# A nanobody against a Thermobifida carrier domain-containing protein

The target was a carrier domain-containing protein from Thermobifida.

Target sequence: MALMNQIETLSAEILPLVAEKCEVPDEVALDTAFDSLDLDSLALVELSVQLTKKFGVEVTDDELFTAGSVARVAELLATKGAHS

Starting nanobody, numbered sequentially along the chain: QVQLVESGGGVVQPGRSLRLSCAASGSTSSIRRMGWYRQAPGKQRELVASILVSDGSTNYADSVKGRFTISRDNSKNTMYLQMNSLKPEDTAVYYCYAGTLVYSLSRGLLFTRYWGQGTQVTVSS

Structure prediction before any mutation:
Amino acid sequence: MALMNQIETLSAEILPLVAEKCEVPDEVALDTAFDSLDLDSLALVELSVQLTKKFGVEVTDDELFTAGSVARVAELLATKGAHS
Amino acid sequence: QVQLVESGGGVVQPGRSLRLSCAASGSTSSIRRMGWYRQAPGKQRELVASILVSDGSTNYADSVKGRFTISRDNSKNTMYLQMNSLKPEDTAVYYCYAGTLVYSLSRGLLFTRYWGQGTQVTVSS
Repeated sequence: MALMNQIETLSAEILPLVAEKCEVPDEVALDTAFDSLDLDSLALVELSVQLTKKFGVEVTDDELFTAGSVARVAELLATKGAHS
Repeated sequence: QVQLVESGGGVVQPGRSLRLSCAASGSTSSIRRMGWYRQAPGKQRELVASILVSDGSTNYADSVKGRFTISRDNSKNTMYLQMNSLKPEDTAVYYCYAGTLVYSLSRGLLFTRYWGQGTQVTVSS
């Protein structure tokens, strides 16, 4: 089994949180667009609070909207120095 | 590849209790989270409670906090929902789910949810 890199490790922690904000997707991948999950602005605000608390770095709903997928959010968090 | 079987639903009077069970089989080592959703007639399916497999930490919808308790028996791959002080607004079909993380060579890391068939809970006044 290949070792997970930092982005994969962060993604594994982010993915379940995003999936819980969606109505009923049976499968969510790292590159699944948030637009396709119908995440509204309230969901992104709630997610931003959860991620800020979990990783100890500030993440805004606007940044989540711009990132647009779990993989992009993981990259954003890594840039901000987040560790899992 | 995860199968879930719910049991324990029924019809009860307000203020009474029910205990739901969800037995998991198949590729159970990939499960990271288990939980319960419910769906009342004409409403969207909503999260009720969830439990992390790794450390047993729990999450509850505000509407059930203090009344419902989720727990898991690791030795039997079975999850429970103890529902106390039931109210008519708790009437719904309750669905067990299991969230899994798998690594696909073609897709990379995936979060996949498996669902049970549902069990009816009716609280009649």

Every structure and binding effect described here was computed rather than measured.

## 1. S54->D

With S54->D in CDR2, the candidate ranked higher than the starting design. Neither serine nor aspartate kept in touch with the target, so the contacts did not explain the gain. This candidate became the template, the running best on which edits were made and against which they were judged.

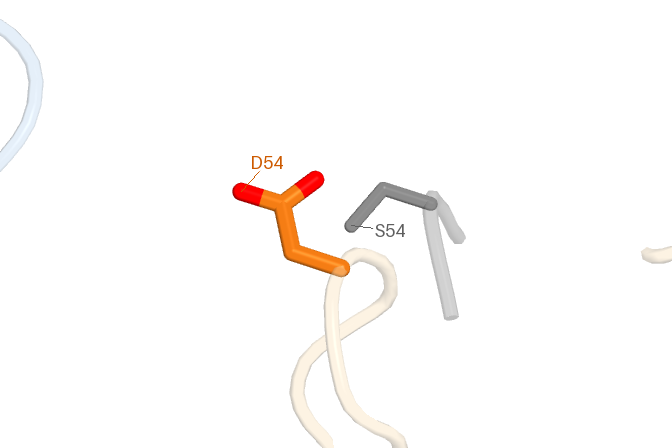
S54->D, with the old side chain gray and the new one orange; no target residue (blue in close-ups) is near enough to appear. Here and below, any dashes link polar atoms that lie close in one sampled model; the text counts only contacts that most of the models share.

## 2. R107->T/L110->Y/R113->E

The CDR3 edits R107->T/L110->Y/R113->E sharply decreased predicted affinity and were discarded. In the template, R107 formed a salt bridge with target D31, L110 rested on target A29, and R113 hydrogen-bonded to the target backbone at A19, P25 and D26. The candidate could not be placed reliably on the target. Losing positive charge beside an acidic surface was a plausible cause, though no edit was isolated.

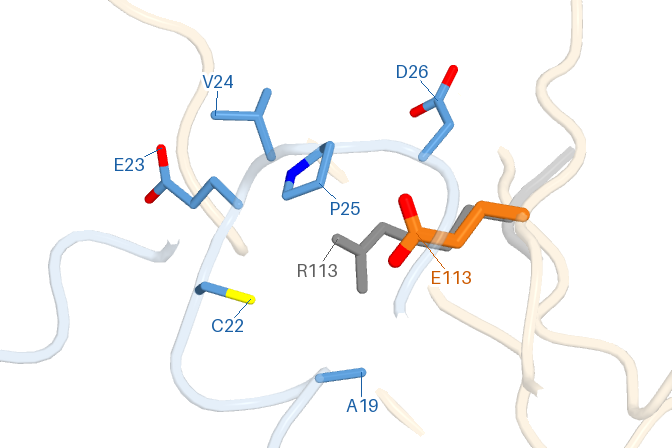
R113->E, overlaid on the template's pose, beside target A19 and C22 through D26.

## 3. N59->R

The candidate carrying N59->R in CDR2 scored below the template and was dropped. Asparagine had only grazed target E20, whereas arginine lay against it and formed a salt bridge. That seemingly favorable pairing left the decline unexplained.

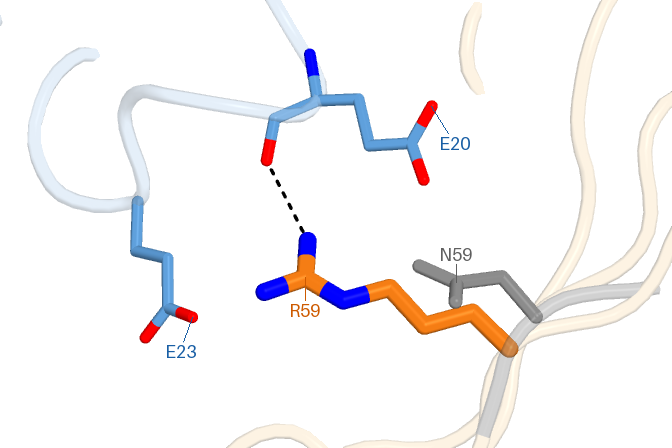
N59->R with target E20 and E23.

## 4. T100->S

Predicted binding was reduced by T100->S in CDR3, so threonine stayed. Neither residue made lasting contact with the target. Threonine's extra methyl group may have helped shape the loop, but the contacts offered no evidence.

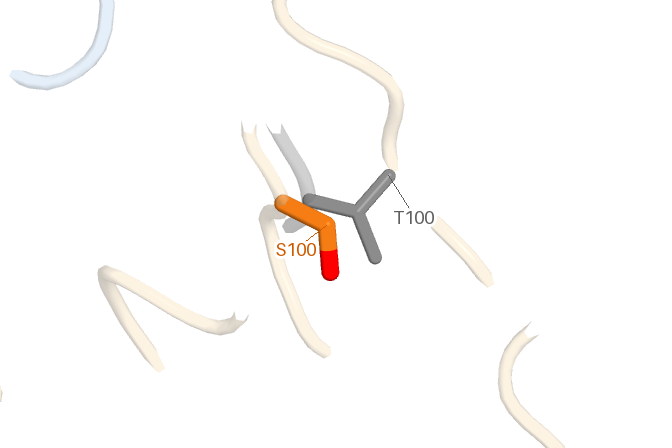
T100->S, with no target residue close enough to draw.

## 5. R33->L/Y103->R/L109->F

Predicted affinity increased with R33->L/Y103->R/L109->F, and all three edits entered the template. In CDR1, L33 still lay against target E20 but gave up arginine's salt bridge to it. In CDR3, R103 formed a salt bridge with target E8, which tyrosine had merely brushed. F109 kept leucine's contacts with target A12 and L30, exchanging S11 and L15 for E8.

Elsewhere, binder R32 met target P16, and framework R45 gained a salt bridge with target E23. This comparison alone could not divide the credit among the edits.

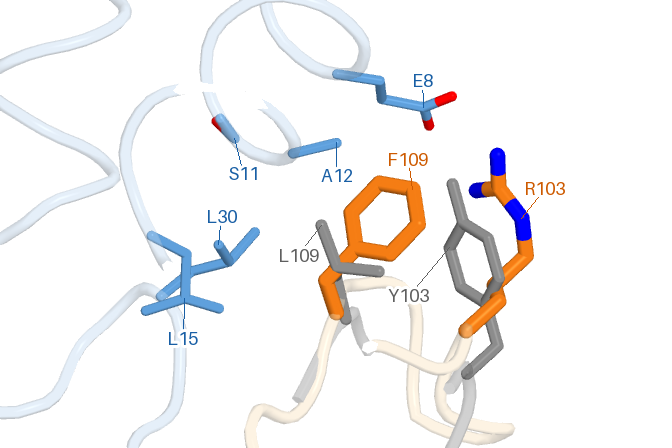
L109->F and Y103->R with target E8, S11, A12, L15 and L30.

## 6. R113->E

On its own, R113->E in CDR3 ranked far lower than the template and was rejected. Arginine had hydrogen-bonded to the backbone of target A19, C22, E23 and P25, leaned on E23 and D26, and paired its own backbone with that of D26. With glutamate, no dependable binding arrangement emerged. A carboxylate cannot donate hydrogen bonds to backbone carbonyls, and it was probably also repelled by this acidic loop.

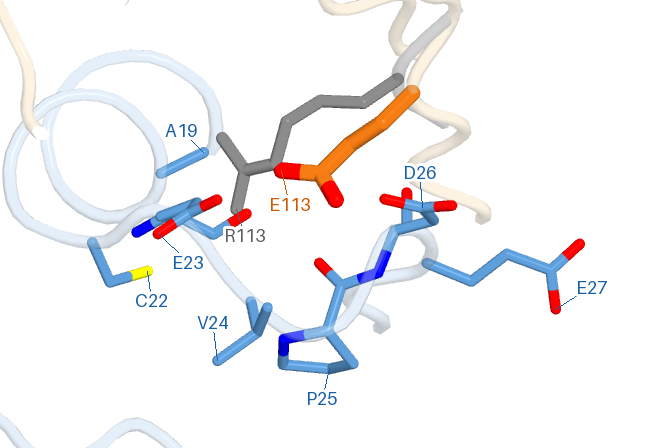
R113->E, superimposed on the template's pose, with target A19 and C22 through E27.

## 7. R103->Y/L110->Y/T112->H

Together, R103->Y/L110->Y/T112->H in CDR3 were expected to reduce affinity greatly, and none was kept. Y103 lost the salt bridge to target E8, and H112 only skimmed target D26 and E27, where threonine had sat against E27. Y110 preserved leucine's contacts with target E27 and A29.

Binder R107 gained a salt bridge to target E27, but R45 parted from target E23 and F111 lost its packing against target V28. Any of these changes could have contributed.

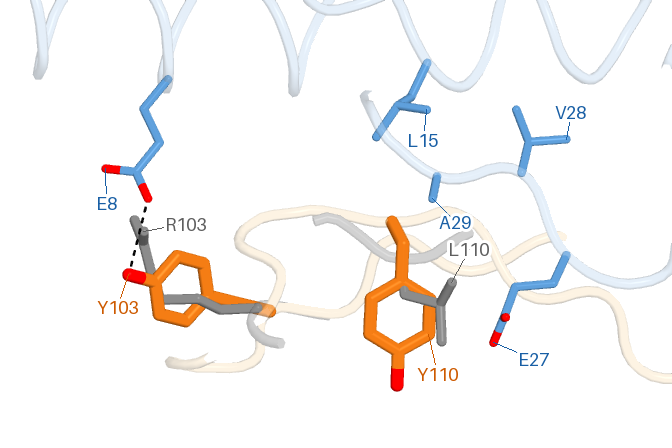
L110->Y and R103->Y with target E8, L15, E27, V28 and A29.

## 8. F109->L

The CDR3 reversion F109->L scored below the template, so phenylalanine remained. Leucine again reached target S11 and L15 instead of E8. Binder R45 lost its salt bridge to target E23, and F111 no longer packed against target V28. This isolated a benefit of F109 in this background, perhaps because its ring seated the binder in a way that supported those other contacts.

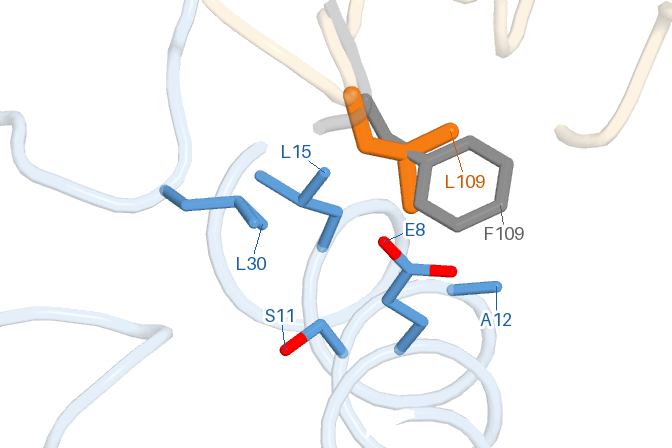
F109->L among target E8, S11, A12, L15 and L30.

## 9. S50->M/F111->E/T112->E

Predicted binding was severely reduced by S50->M/F111->E/T112->E, and the template stood. S50 in CDR2 had hydrogen-bonded to target E20. In CDR3, F111 had covered target L15, P16, A19 and V28, while T112 touched target E27. The candidate's position on the target was uncertain. Placing carboxylates against a nonpolar patch and beside a glutamate was probably costly, although methionine's share could not be separated.

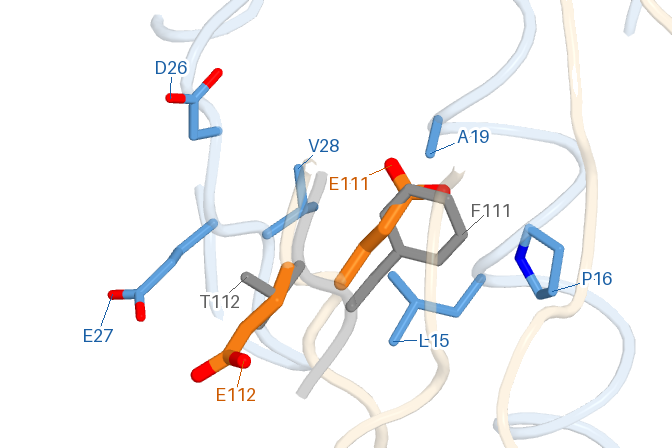
F111->E and T112->E, laid onto the template's pose, with target L15, P16, A19, D26, E27 and V28.

## 10. L101->K

L101->K in CDR3 caused a large decrease in predicted affinity and was set aside. Leucine had rested on A12 and L15 of the target helix, and the lysine candidate yielded no trustworthy complex. Partly burying a charge against these nonpolar residues was the likely penalty, despite the target's overall acidity.

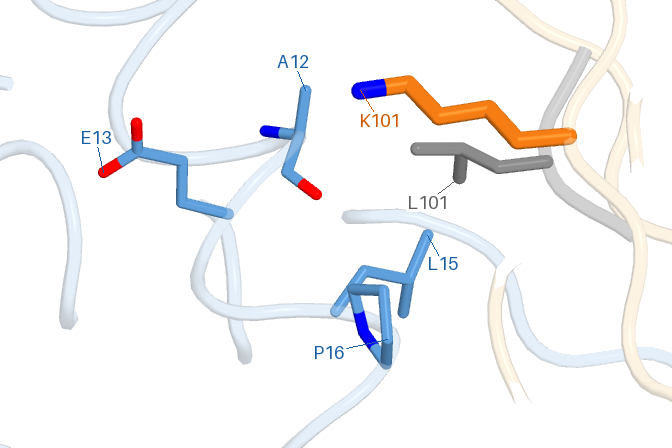
L101->K, overlaid on the template's pose, near target A12, E13, L15 and P16.

## 11. S50->A/L101->F/G108->I

The candidate with S50->A/L101->F/G108->I ranked far lower and was not retained. It could not be positioned with confidence, leaving only the old contacts as clues. Alanine removed the CDR2 hydroxyl that bonded to target E20. In CDR3, phenylalanine added bulk where leucine met target A12 and L15, and isoleucine replaced a flexible glycine lying just within reach of target L30. The lost bond, crowding or loop strain could each have mattered.

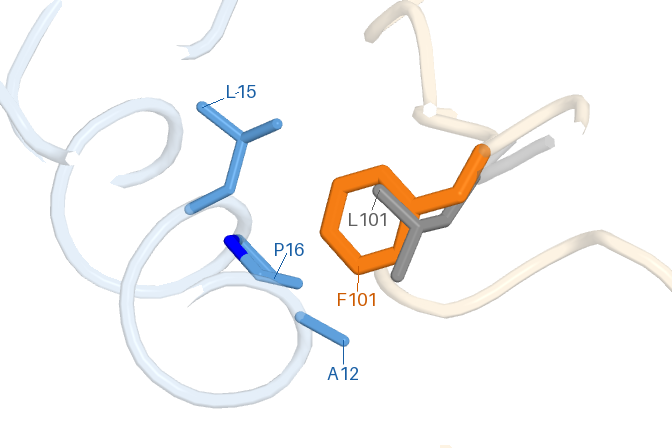
L101->F, placed on the template's pose, with target A12, L15 and P16.

## 12. F111->M

F111->M in CDR3 was expected to reduce affinity, and phenylalanine was kept. Methionine preserved the contacts with target L15, P16 and A19 and the backbone hydrogen bond to V28, but lost the packing against V28. Binder L33, S50 and L52 gained contacts with target A19, E20 and P16, respectively, while binder R45 and T112 lost theirs with E23 and E27. A broad, rigid ring apparently suited this patch better than a flexible chain.

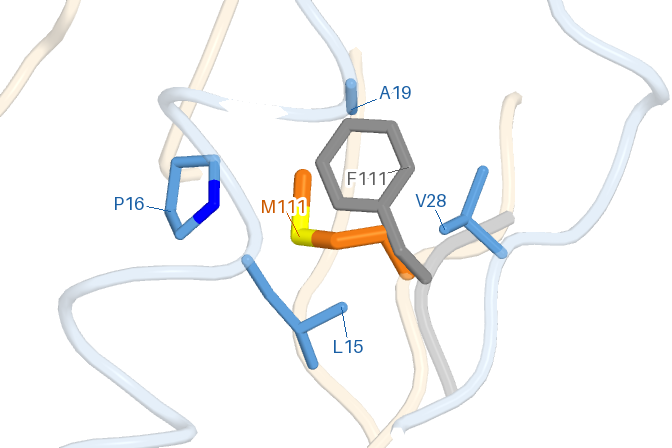
F111->M against target L15, P16, A19 and V28.

## 13. S50->Y

With S50->Y in CDR2, the candidate scored far below the template and was discarded. Tyrosine pressed against target E20 without serine's hydrogen bond, and binder Y97 bonded to E20 instead. Binder R32 separated from target P16, as did R45 from target E23. The large ring may have shifted the binder at a site better suited to a small side chain.

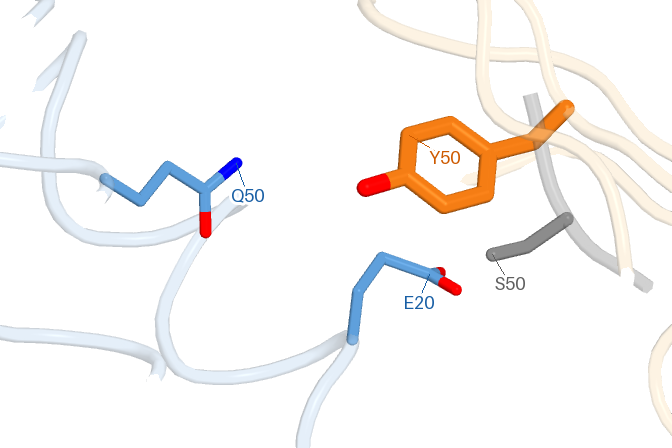
S50->Y with target E20 and Q50.

## 14. L105->S

Predicted binding was greatly improved by L105->S in CDR3, and this candidate became the template. Neither residue engaged the target steadily, so direct contacts did not account for the gain. Serine may have favored a suitable loop shape or tolerated solvent better than leucine.

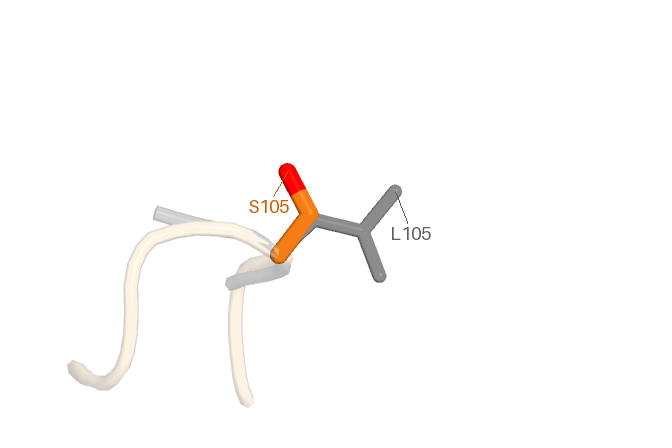
L105->S, with no target residue near enough to show.

## 15. L33->I/R103->H/F109->W

Predicted affinity decreased steeply with L33->I/R103->H/F109->W, leaving the template as it was. I33 in CDR1 still met target E20, although binder L52 no longer did. In CDR3, W109 hydrogen-bonded to the backbone of target E8 and lay against A12 and L30. H103, probably uncharged, made only a glancing contact with E8. The missing salt bridge was one possible cause, inseparable here from the two changes in shape.

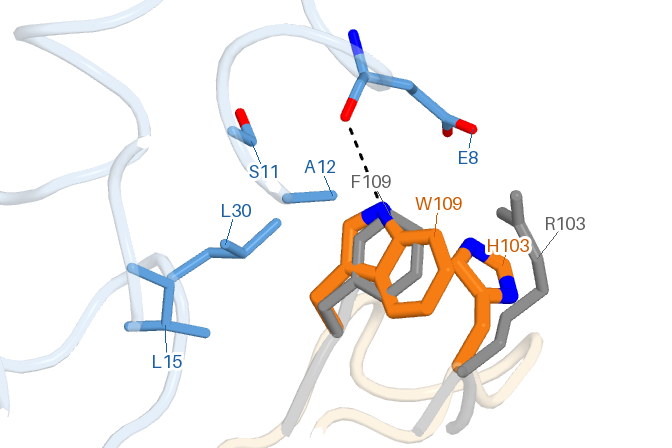
F109->W and R103->H with target E8, S11, A12, L15 and L30.

## 16. L101->Q

L101->Q in CDR3 left predicted binding essentially unchanged, and the template kept leucine. Glutamine maintained the contact with target L15 and replaced packing against A12 with a hydrogen bond to its backbone. Set beside the lysine result, this suggested that the site accepted a neutral polar group with a bonding partner much more readily than a positive charge.

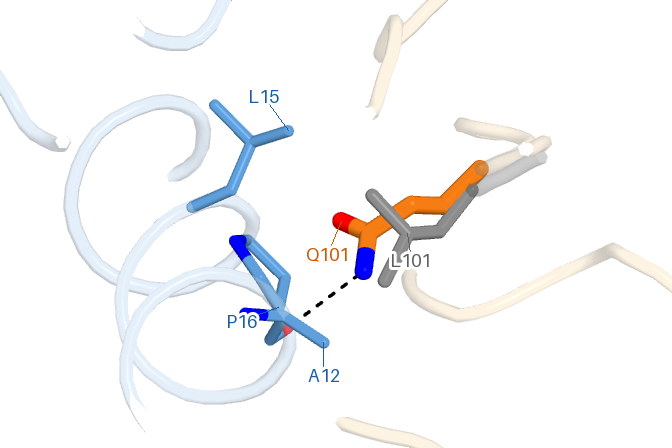
L101->Q beside target A12, L15 and P16.

## 17. F109->I

The CDR3 edit F109->I ranked far lower and was not adopted. In this template, phenylalanine contacted target E8 and A12, while isoleucine also reached S11, L15 and L30. Yet, as with leucine, binder R45 lost target E23 and F111 lost its packing against target V28. Wider local contact apparently did not make up for these losses elsewhere.

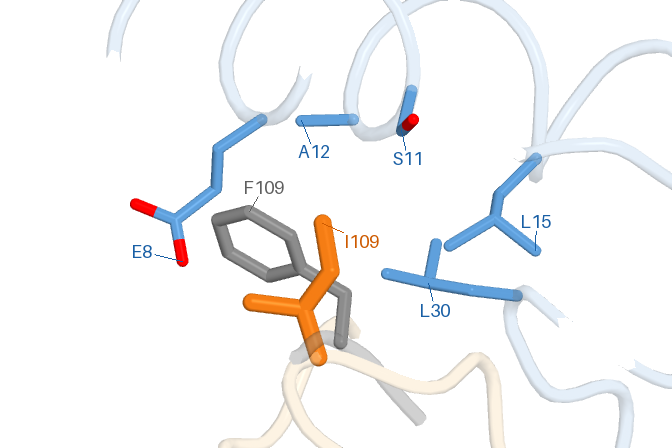
F109->I among target E8, S11, A12, L15 and L30.

## The final design

Candidate 14 was the best overall. It carried R33->L/S54->D/Y103->R/L105->S/L109->F, ranked far higher than the starting nanobody and had a confidently predicted interface.

Final sequence: QVQLVESGGGVVQPGRSLRLSCAASGSTSSIRLMGWYRQAPGKQRELVASILVDDGSTNYADSVKGRFTISRDNSKNTMYLQMNSLKPEDTAVYYCYAGTLVRSSSRGFLFTRYWGQGTQVTVSS

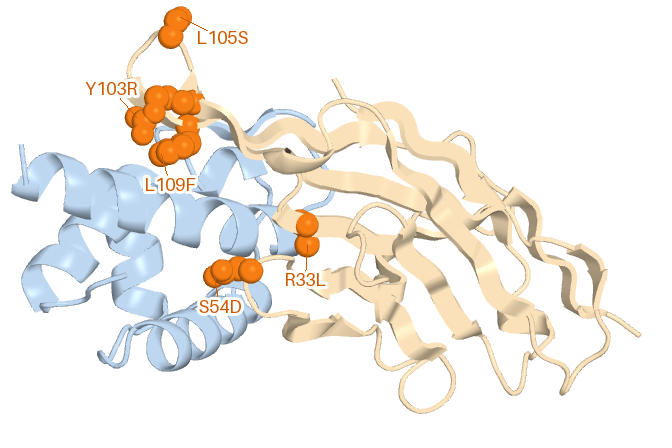
The final complex, with the target pale blue, the binder pale orange and side chains that differ from the start as orange spheres.

## What the target wanted from a binder

The predictions favored an interface carried mainly by CDR3. R113 supplied hydrogen bonds to the backbone in and beside the target's acidic loop, while F111 covered target L15, P16, A19 and V28. Binder position 109 preferred phenylalanine to leucine or isoleucine, and position 101 accepted neutral leucine or glutamine. In CDR2, the small hydrogen-bonding S50 suited target E20.

The best design also paired binder R103 with target E8 and R45 with target E23, although neither arginine was tested alone. Away from direct contact, the predictions favored binder D54, T100 and especially S105.

The clearest edits to avoid were R113->E, L101->K, S50->Y and F109->I, with smaller predicted penalties for F111->M, F109->L, T100->S and N59->R. Positive charge was not a general remedy on this acidic target, and an added salt bridge or broader local contact did not guarantee higher predicted affinity.